# Reading a minibinder's interface with THEM4

The surface this binder covers on its target, the acyl-coenzyme A thioesterase THEM4 from Psychrobacillus, runs from a helical face across exposed strands to the adjoining loops. It mixes charged and polar side chains with small nonpolar patches.

Target sequence: MNELQYLLNQVTENASEEEITLVKDLLTSIQIKQQNATTTTYLNAVLQMDIQFEHDTCIVTFPITPLSYNTFDKPHGGIIATIMDNAMGYLVNKDLQPEGKGAVTTNMNIHYVKAATEKSLIATSSYLHKGRQTLVLECTVTQPDGKRIAHATGSFFVISPPNSSK

Starting binder, 71 residues: SEEEAEERKRFYDAMYELRERARSAEDLSEEELQALIDRLLAAAVTPERRRWVDGFVARMERYWNLRRRLQ

Predicted complex (target, then binder):
Amino acid sequence: MNELQYLLNQVTENASEEEITLVKDLLTSIQIKQQNATTTTYLNAVLQMDIQFEHDTCIVTFPITPLSYNTFDKPHGGIIATIMDNAMGYLVNKDLQPEGKGAVTTNMNIHYVKAATEKSLIATSSYLHKGRQTLVLECTVTQPDGKRIAHATGSFFVISPPNSSK
Amino acid sequence: SEEEAEERKRFYDAMYELRERARSAEDLSEEELQALIDRLLAAAVTPERRRWVDGFVARMERYWNLRRRLQ
Repeated sequence: MNELQYLLNQVTENASEEEITLVKDLLTSIQIKQQNATTTTYLNAVLQMDIQFEHDTCIVTFPITPLSYNTFDKPHGGIIATIMDNAMGYLVNKDLQPEGKGAVTTNMNIHYVKAATEKSLIATSSYLHKGRQTLVLECTVTQPDGKRIAHATGSFFVISPPNSSK
Repeated sequence: SEEEAEERKRFYDAMYELRERARSAEDLSEEELQALIDRLLAAAVTPERRRWVDGFVARMERYWNLRRRLQ
């Protein structure tokens, strides 16, 4: 028995229904990434993010799952931060990729204002400042009912990839 | 407005239900999947959402097909 099969048997033998669902979701998320290698990342697939663009905003929706729980069975603030960074980064990359450019996050300031009470969250990002070298964005996380869960500002620095022509 | 807030909630709730059902271990018939898709399409009232949902639906159909193979 190879190590992978052994670990799977060990994890699932006495697992709860929630744990079985989590294992299936993780494996399925990896398969989704394998089938969509250029359009998502492993992290985004595992967190079950769906990204859309609407006007000059990026909207990322994701379910609250046990994978993201803190000690109170609420979405971990670090996971929410990761989602907000992604929502801002997707918007920036949408604008910069046609120019052969990217950006890196230089800082993020986050306020966690209310605990989530619904089953999914929506992160919506938009520009506060769109300069040549420096980009400043904001991102708000809401529930489907519209209540605000968190708010962030983030700064990004525009970069050109190494060995880009000229 | 209250109408825009209700439309927003219907849209995101329909997305959640389709995602949850397409990814669940419980068998979901093709007819049931189509009903969830139709609900989401009806809730996508803005042009941007209508354009976007096709990609989301395609992803959920792929996941539904993948989950059936695993069962």

Every structure and outcome here reflects how a prediction model sees the interface, and none comes from an experiment. Each step alters the incumbent, the best design so far. Swaps always name binder positions; the binder meets the target through its first helix (positions 8 to 23) and third (48 to 67).

## Step 1

Binder Y16 rests against target K119, and binder E48 against target E54. What do Y16L and E48R do?

Prediction: Affinity is expected to stay about level, so the incumbent remains. Leucine touches target P63, K119 and S120, and arginine forms a salt bridge with target E54. Contacts lost along the binder's third helix may offset these gains.

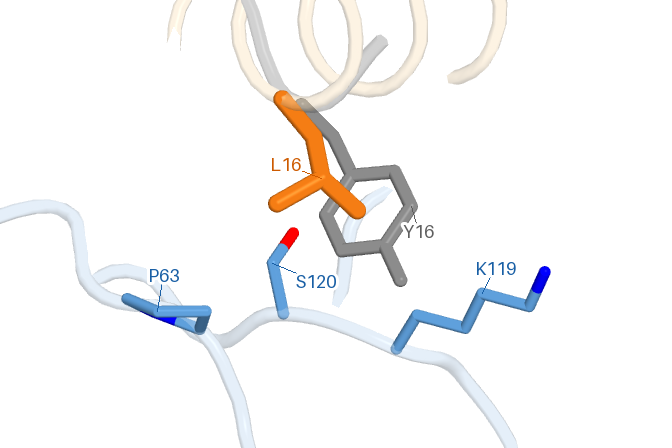
Y16L beside target P63, K119 and S120, with the old side chain gray, the new one orange and target residues blue. Throughout, dashed lines are the polar contacts of just the one model drawn; the text counts only contacts that most of the models share.

## Step 2

Binder R19 forms a salt bridge with target D50 and lies against target P63, while binder L66 touches target Q31. How do R19F and L66P fare?

Prediction: The pair is predicted to destabilize the complex severely, leaving no reliable binding arrangement. Phenylalanine removes a charge and proline tends to break helices; either could be responsible.

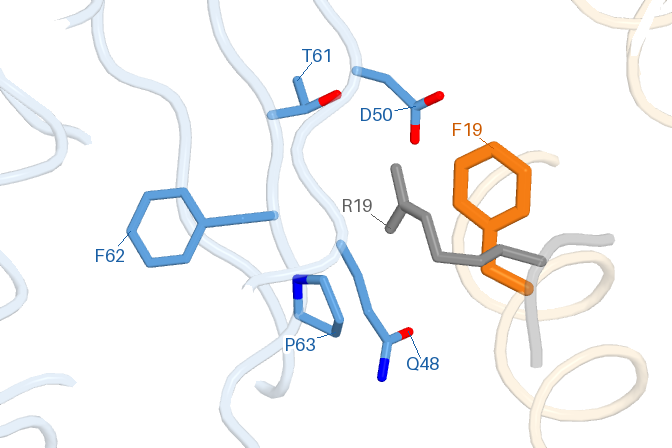
R19F near target D50, T61 and P63.

## Step 3

Binder Y12 nestles among target T61, I122 and P144; binder L66 meets target Q31. What follows from Y12R and L66V?

Prediction: This variant is predicted to bind far worse, and its placement is uncertain. Arginine probably suits that largely nonpolar patch poorly, though valine, a weak helix former, may contribute.

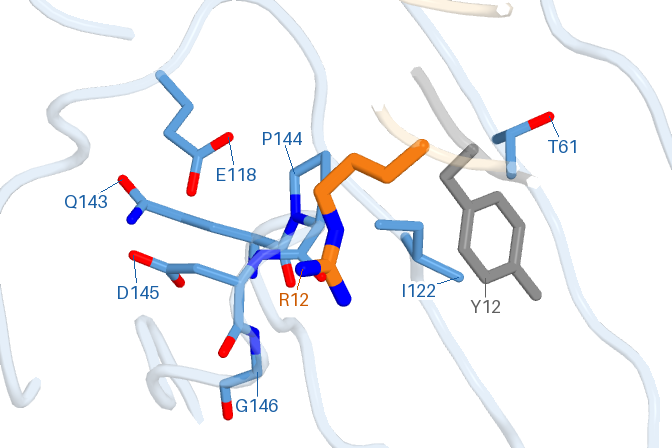
Y12R near target T61, I122 and P144.

## Step 4

Binder R8 hydrogen-bonds to target T142 and the backbone of target Q143, and binder R19 pairs with target D50. What about R8Y with R19I?

Prediction: A steep drop in affinity is expected, with no dependable docked structure. Neither replacement offers arginine's multiple hydrogen-bond donors, a plausible cause at either site.

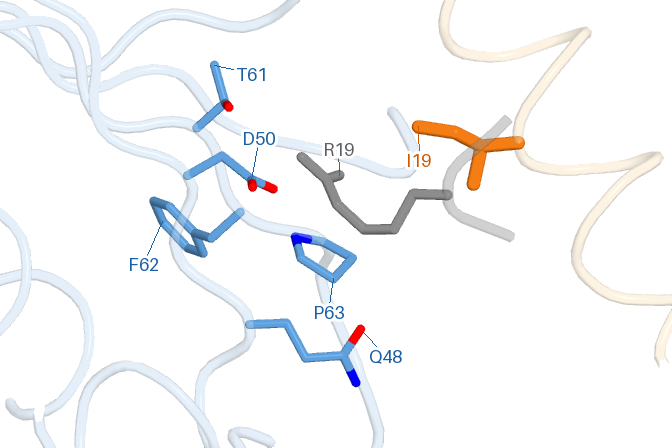
R19I near target D50, T61 and P63.

## Step 5

Binder Y16 contacts target K119, and binder E48 contacts target E54. How does the complex respond to Y16W and E48D?

Prediction: The swaps are predicted to destabilize it greatly, and no trustworthy arrangement emerges. Tryptophan may be too bulky here, but the shortened acid is not separately tested.

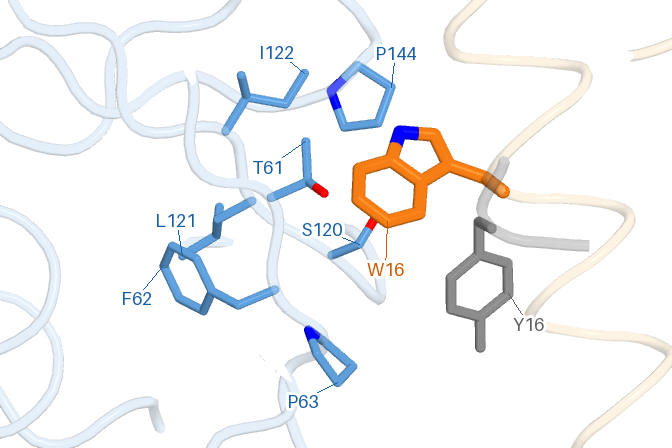
Y16W near target P63, S120 and I122.

## Step 6

Binder R8 bonds to target T142 and Q143, and binder R19 to target D50. What happens with R8K and R19E?

Prediction: Much worse binding is predicted, with the binder's position unresolved. Glutamate would put a negative charge near target D50, and lysine may not reproduce arginine's hydrogen bonds.

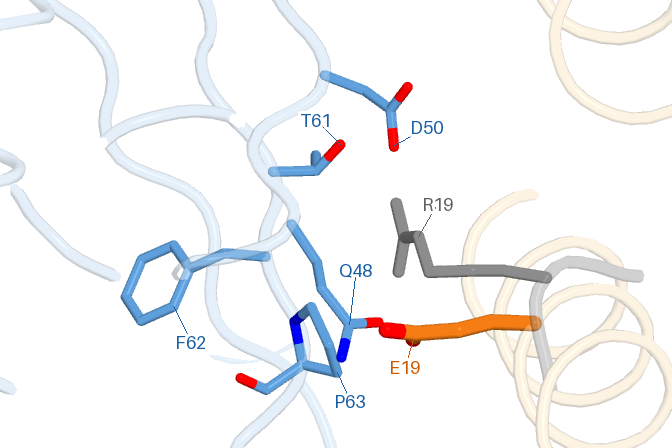
R19E near target Q48, D50 and P63.

## Step 7

Binder R8 reaches target T142 and Q143, while binder E48 lies against target E54. What is the effect of R8W and E48D?

Prediction: Affinity is expected to fall sharply, and the model finds no convincing fit. Every variant lacking binder R8 so far scores poorly, suggesting its hydrogen bonds matter, though each carries a second swap.

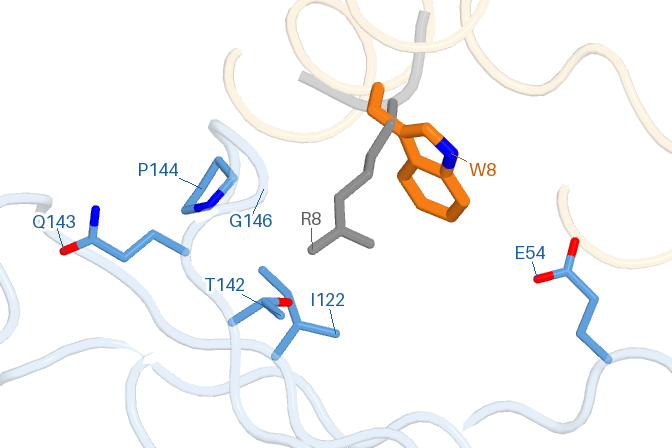
R8W near target T142, Q143 and P144.

## Step 8

Binder Y16 leans on target K119, and binder F56 on target D50. How do Y16H and F56V compare with the incumbent?

Prediction: The variant is predicted to bind about as well and is not kept. Histidine touches target K119 and S120, while valine only grazes target D50. Neither original ring appears essential.

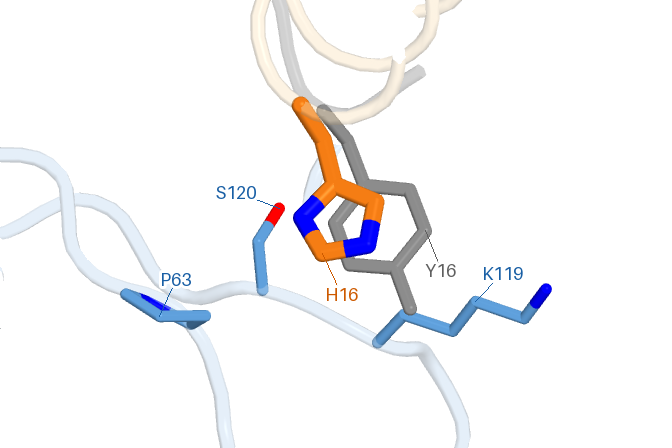
Y16H beside target P63, K119 and S120.

## Step 9

Binder K9 forms a salt bridge with target E118 and touches target P144 and D145; binder R59 pairs with target D50. What do K9N and R59H bring?

Prediction: They are predicted to destabilize the complex heavily, with no credible placement. Both shorter, largely neutral replacements probably give up a salt bridge.

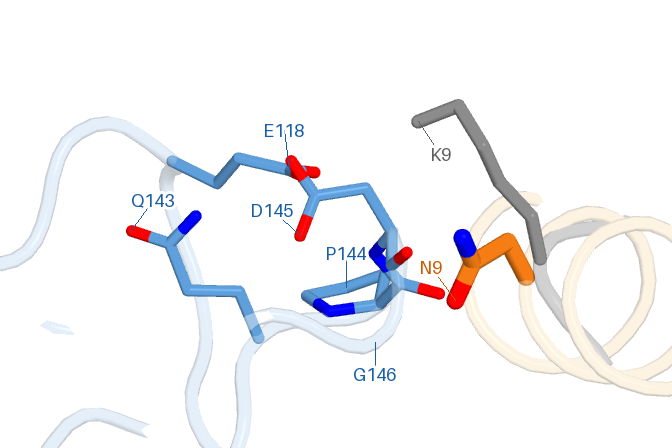
K9N near target E118, P144 and D145.

## Step 10

Binder E48 adjoins target E54, and binder R59 bridges to target D50. Where do E48R and R59I lead?

Prediction: Far worse binding is predicted, without a reliable structure. Since E48R is tolerated in step 1, suspicion falls on R59I, which cannot pair with the target's aspartate.

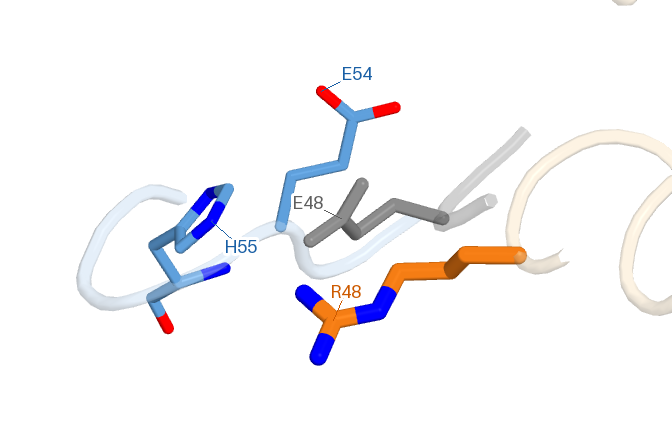
E48R near target E54 and H55.

## Step 11

Binder R8 bonds to target T142 and Q143; binder K9 meets target E118, P144 and D145. What if R8K and K9R exchange their side chains?

Prediction: The exchange is expected to reduce affinity. Binder R9 keeps the salt bridge to target E118 but loses the loop packing, and binder K8 holds no lasting contact. Side-chain shape apparently matters beyond charge.

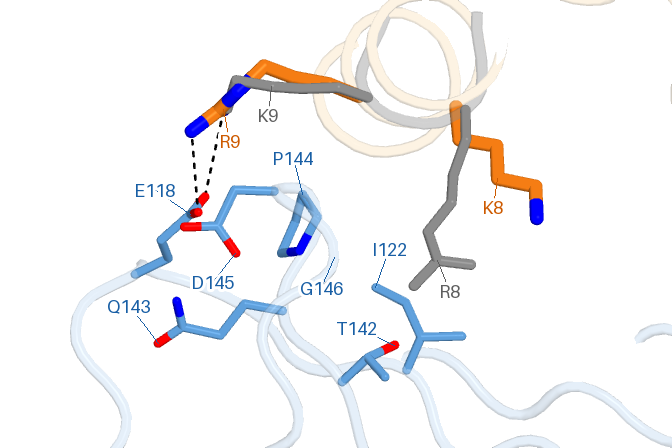
R8K and K9R beside target E118, T142, Q143, P144 and D145.

## Step 12

Binder F56 sits against target D50, and binder R62 brushes target N36. What comes of F56T and R62L?

Prediction: This design is predicted to bind worse. Threonine hydrogen-bonds to target D50 and leucine touches target Q35. The accompanying losses elsewhere also occur in the neutral step 8, so the contacts leave the decline unexplained.

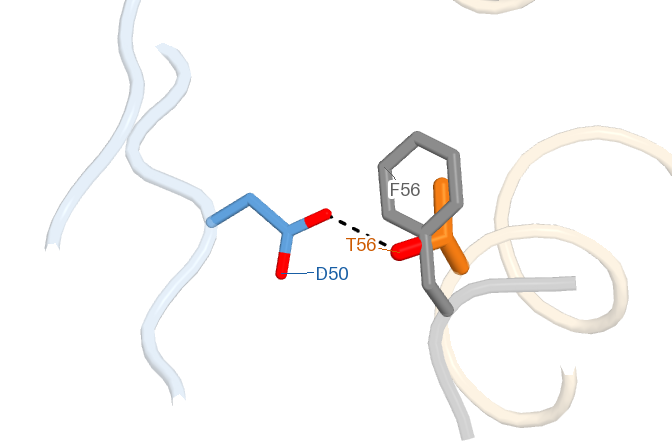
F56T beside target D50.

## Step 13

Binder F11 has no persistent target contact, and binder E48 touches target E54. How do F11Y and E48D perform?

Prediction: Together they are predicted to stabilize the complex, and both enter the new incumbent. Tyrosine skims target Q52. Aspartate gains a hydrogen bond to target H55, although it sits near the like-charged target E54. Neither swap can take sole credit, but the result points toward Y16W and R8W as the problems in steps 5 and 7.

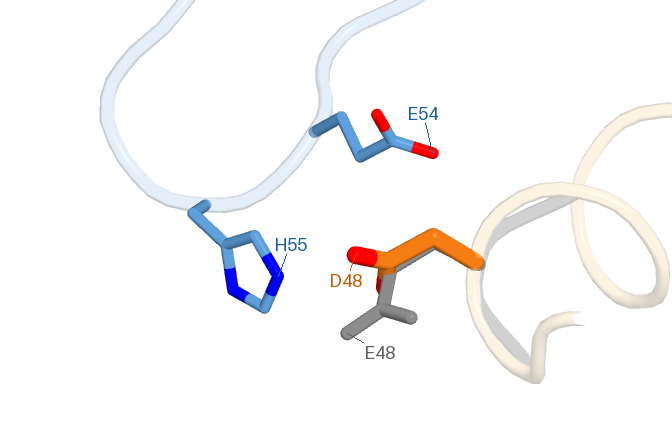
E48D beside target E54 and H55.

## Step 14

Binder K9 pairs with target E118. Binder W52 covers target D50, I51 and Q52 and hydrogen-bonds to that strand's backbone. What do K9N and W52H change?

Prediction: The swaps are expected to reduce affinity greatly. Histidine bonds to target D50 and touches target Q52. Asparagine keeps only target D145, while binder R8 and Y12 also lose contacts with that loop. With step 9, this suggests that binder K9 helps anchor the first helix.

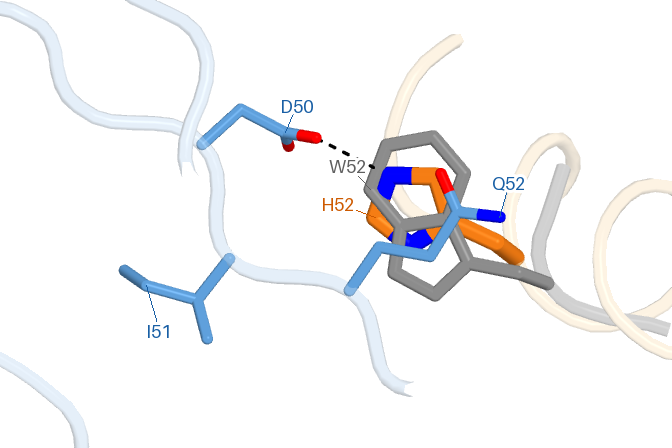
W52H beside target D50, I51 and Q52.

## Step 15

Binder E20 lightly contacts target Q48 and P63, and binder W52 spans target D50 through Q52. What results from E20Q and W52F?

Prediction: Little change in binding is predicted, and the incumbent stands. Glutamine stays peripheral, and phenylalanine touches only target Q52. Tryptophan's backbone hydrogen bond therefore seems dispensable.

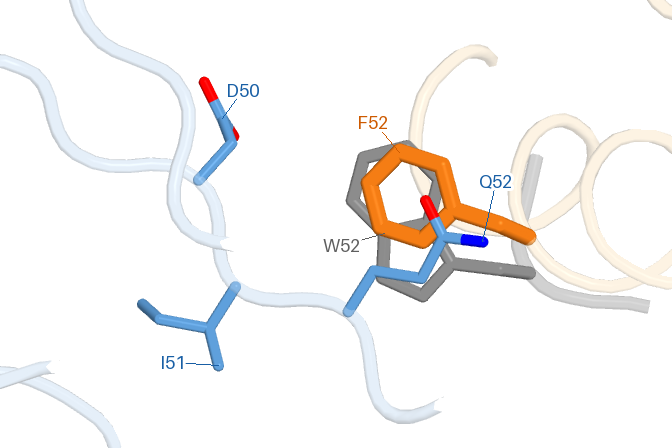
W52F beside target D50, I51 and Q52.

## Step 16

Binder M15 lies on target T61, and binder L66 sits by target Q31. How do M15Q and L66I turn out?

Prediction: They are predicted to destabilize the complex. Glutamine hydrogen-bonds to target T61, and isoleucine touches target Q31 and Q35. These contacts do not explain the loss; burying a polar group or placing a beta-branched residue in a helix might.

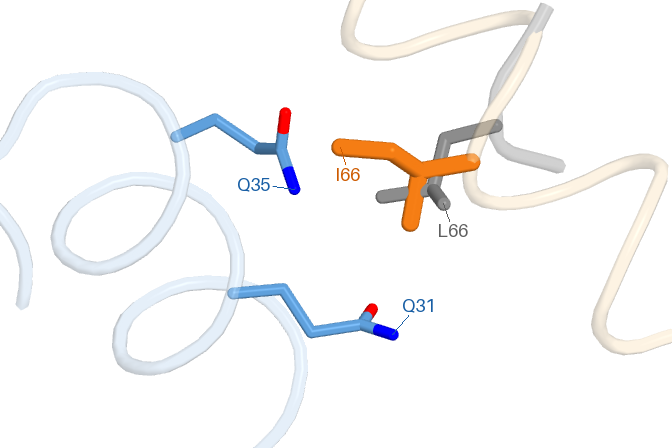
L66I beside target Q31 and Q35.

## Step 17

Binder D48 touches target E54 and bonds to target H55, while binder R49 just reaches target Q52. What is the outcome of D48Y and R49Q?

Prediction: Worse binding is predicted. Tyrosine bonds to target Q52 and lies against target E54 and I59; glutamine makes no stable contact. Losing the bond to target H55 may outweigh relief from charge repulsion.

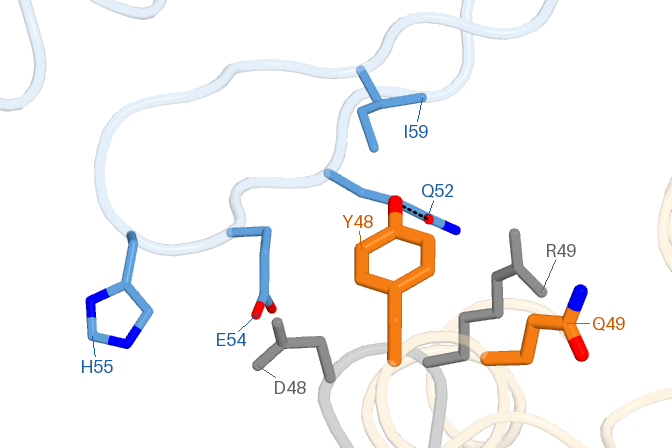
D48Y and R49Q near target Q52, E54, H55 and I59.

## Step 18

In the incumbent, binder Y16 touches target P63, K119 and S120, and binder W52 covers target D50 through Q52. What do Y16N and W52R do?

Prediction: The pair is expected to enhance affinity, and both swaps are kept. Asparagine touches only target S120. Arginine hydrogen-bonds to target Q52, including through a backbone contact, and packs against target Q52 and I59. Its long, polar-tipped side chain plausibly suits this mixed surface, though neither swap is isolated. Binder R19 gives up its salt bridge with target D50 and settles against target T61, so that bridge appears optional.

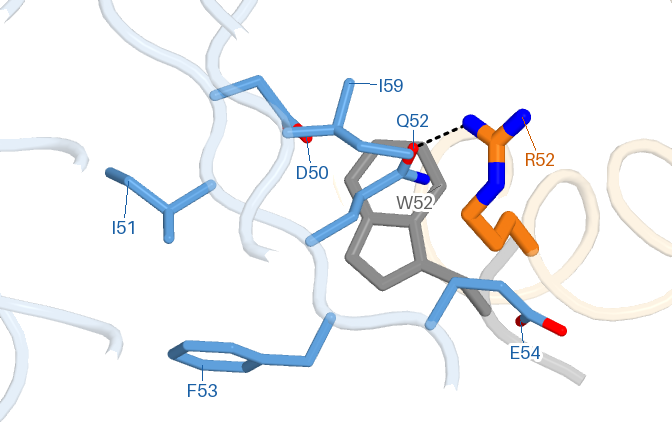
W52R beside target D50, Q52 and I59.

## The resulting design

The best design comes from step 18 and carries F11Y, Y16N, E48D and W52R. It is predicted to bind far better than the start, with a confidently modelled interface.

Final binder: SEEEAEERKRYYDAMNELRERARSAEDLSEEELQALIDRLLAAAVTPDRRRRVDGFVARMERYWNLRRRLQ

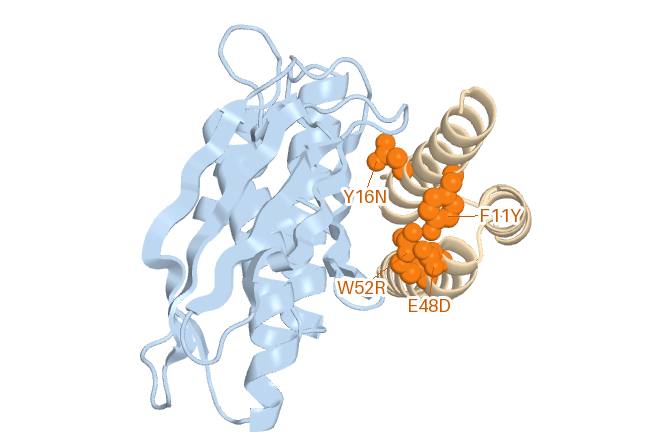
The final complex, with the target pale blue, the binder pale orange and side chains that differ from the start as orange spheres.

## What this target wants

On the binder's first helix, the predictions favor R8 for hydrogen bonds to target T142 through P144, K9 for target E118, and aromatic Y12 over target T61, I122 and P144. They also favor R19, which ends up bonded to target T61, and a modest side chain at binder position 16.

On the third helix, they favor R59 opposite target D50, arginine at position 52 along target Q52 and I59, and aspartate at 48 in combination with Y11. Binder R23, Y63, L66 and R67 extend the interface over the target's helical face, though only L66 among them is varied.

The predictions discourage replacing binder R8, K9, Y12, R19 or R59, enlarging position 16 to tryptophan, and putting proline or beta-branched residues at 66. Because all swaps come in pairs, each of these preferences remains an inference.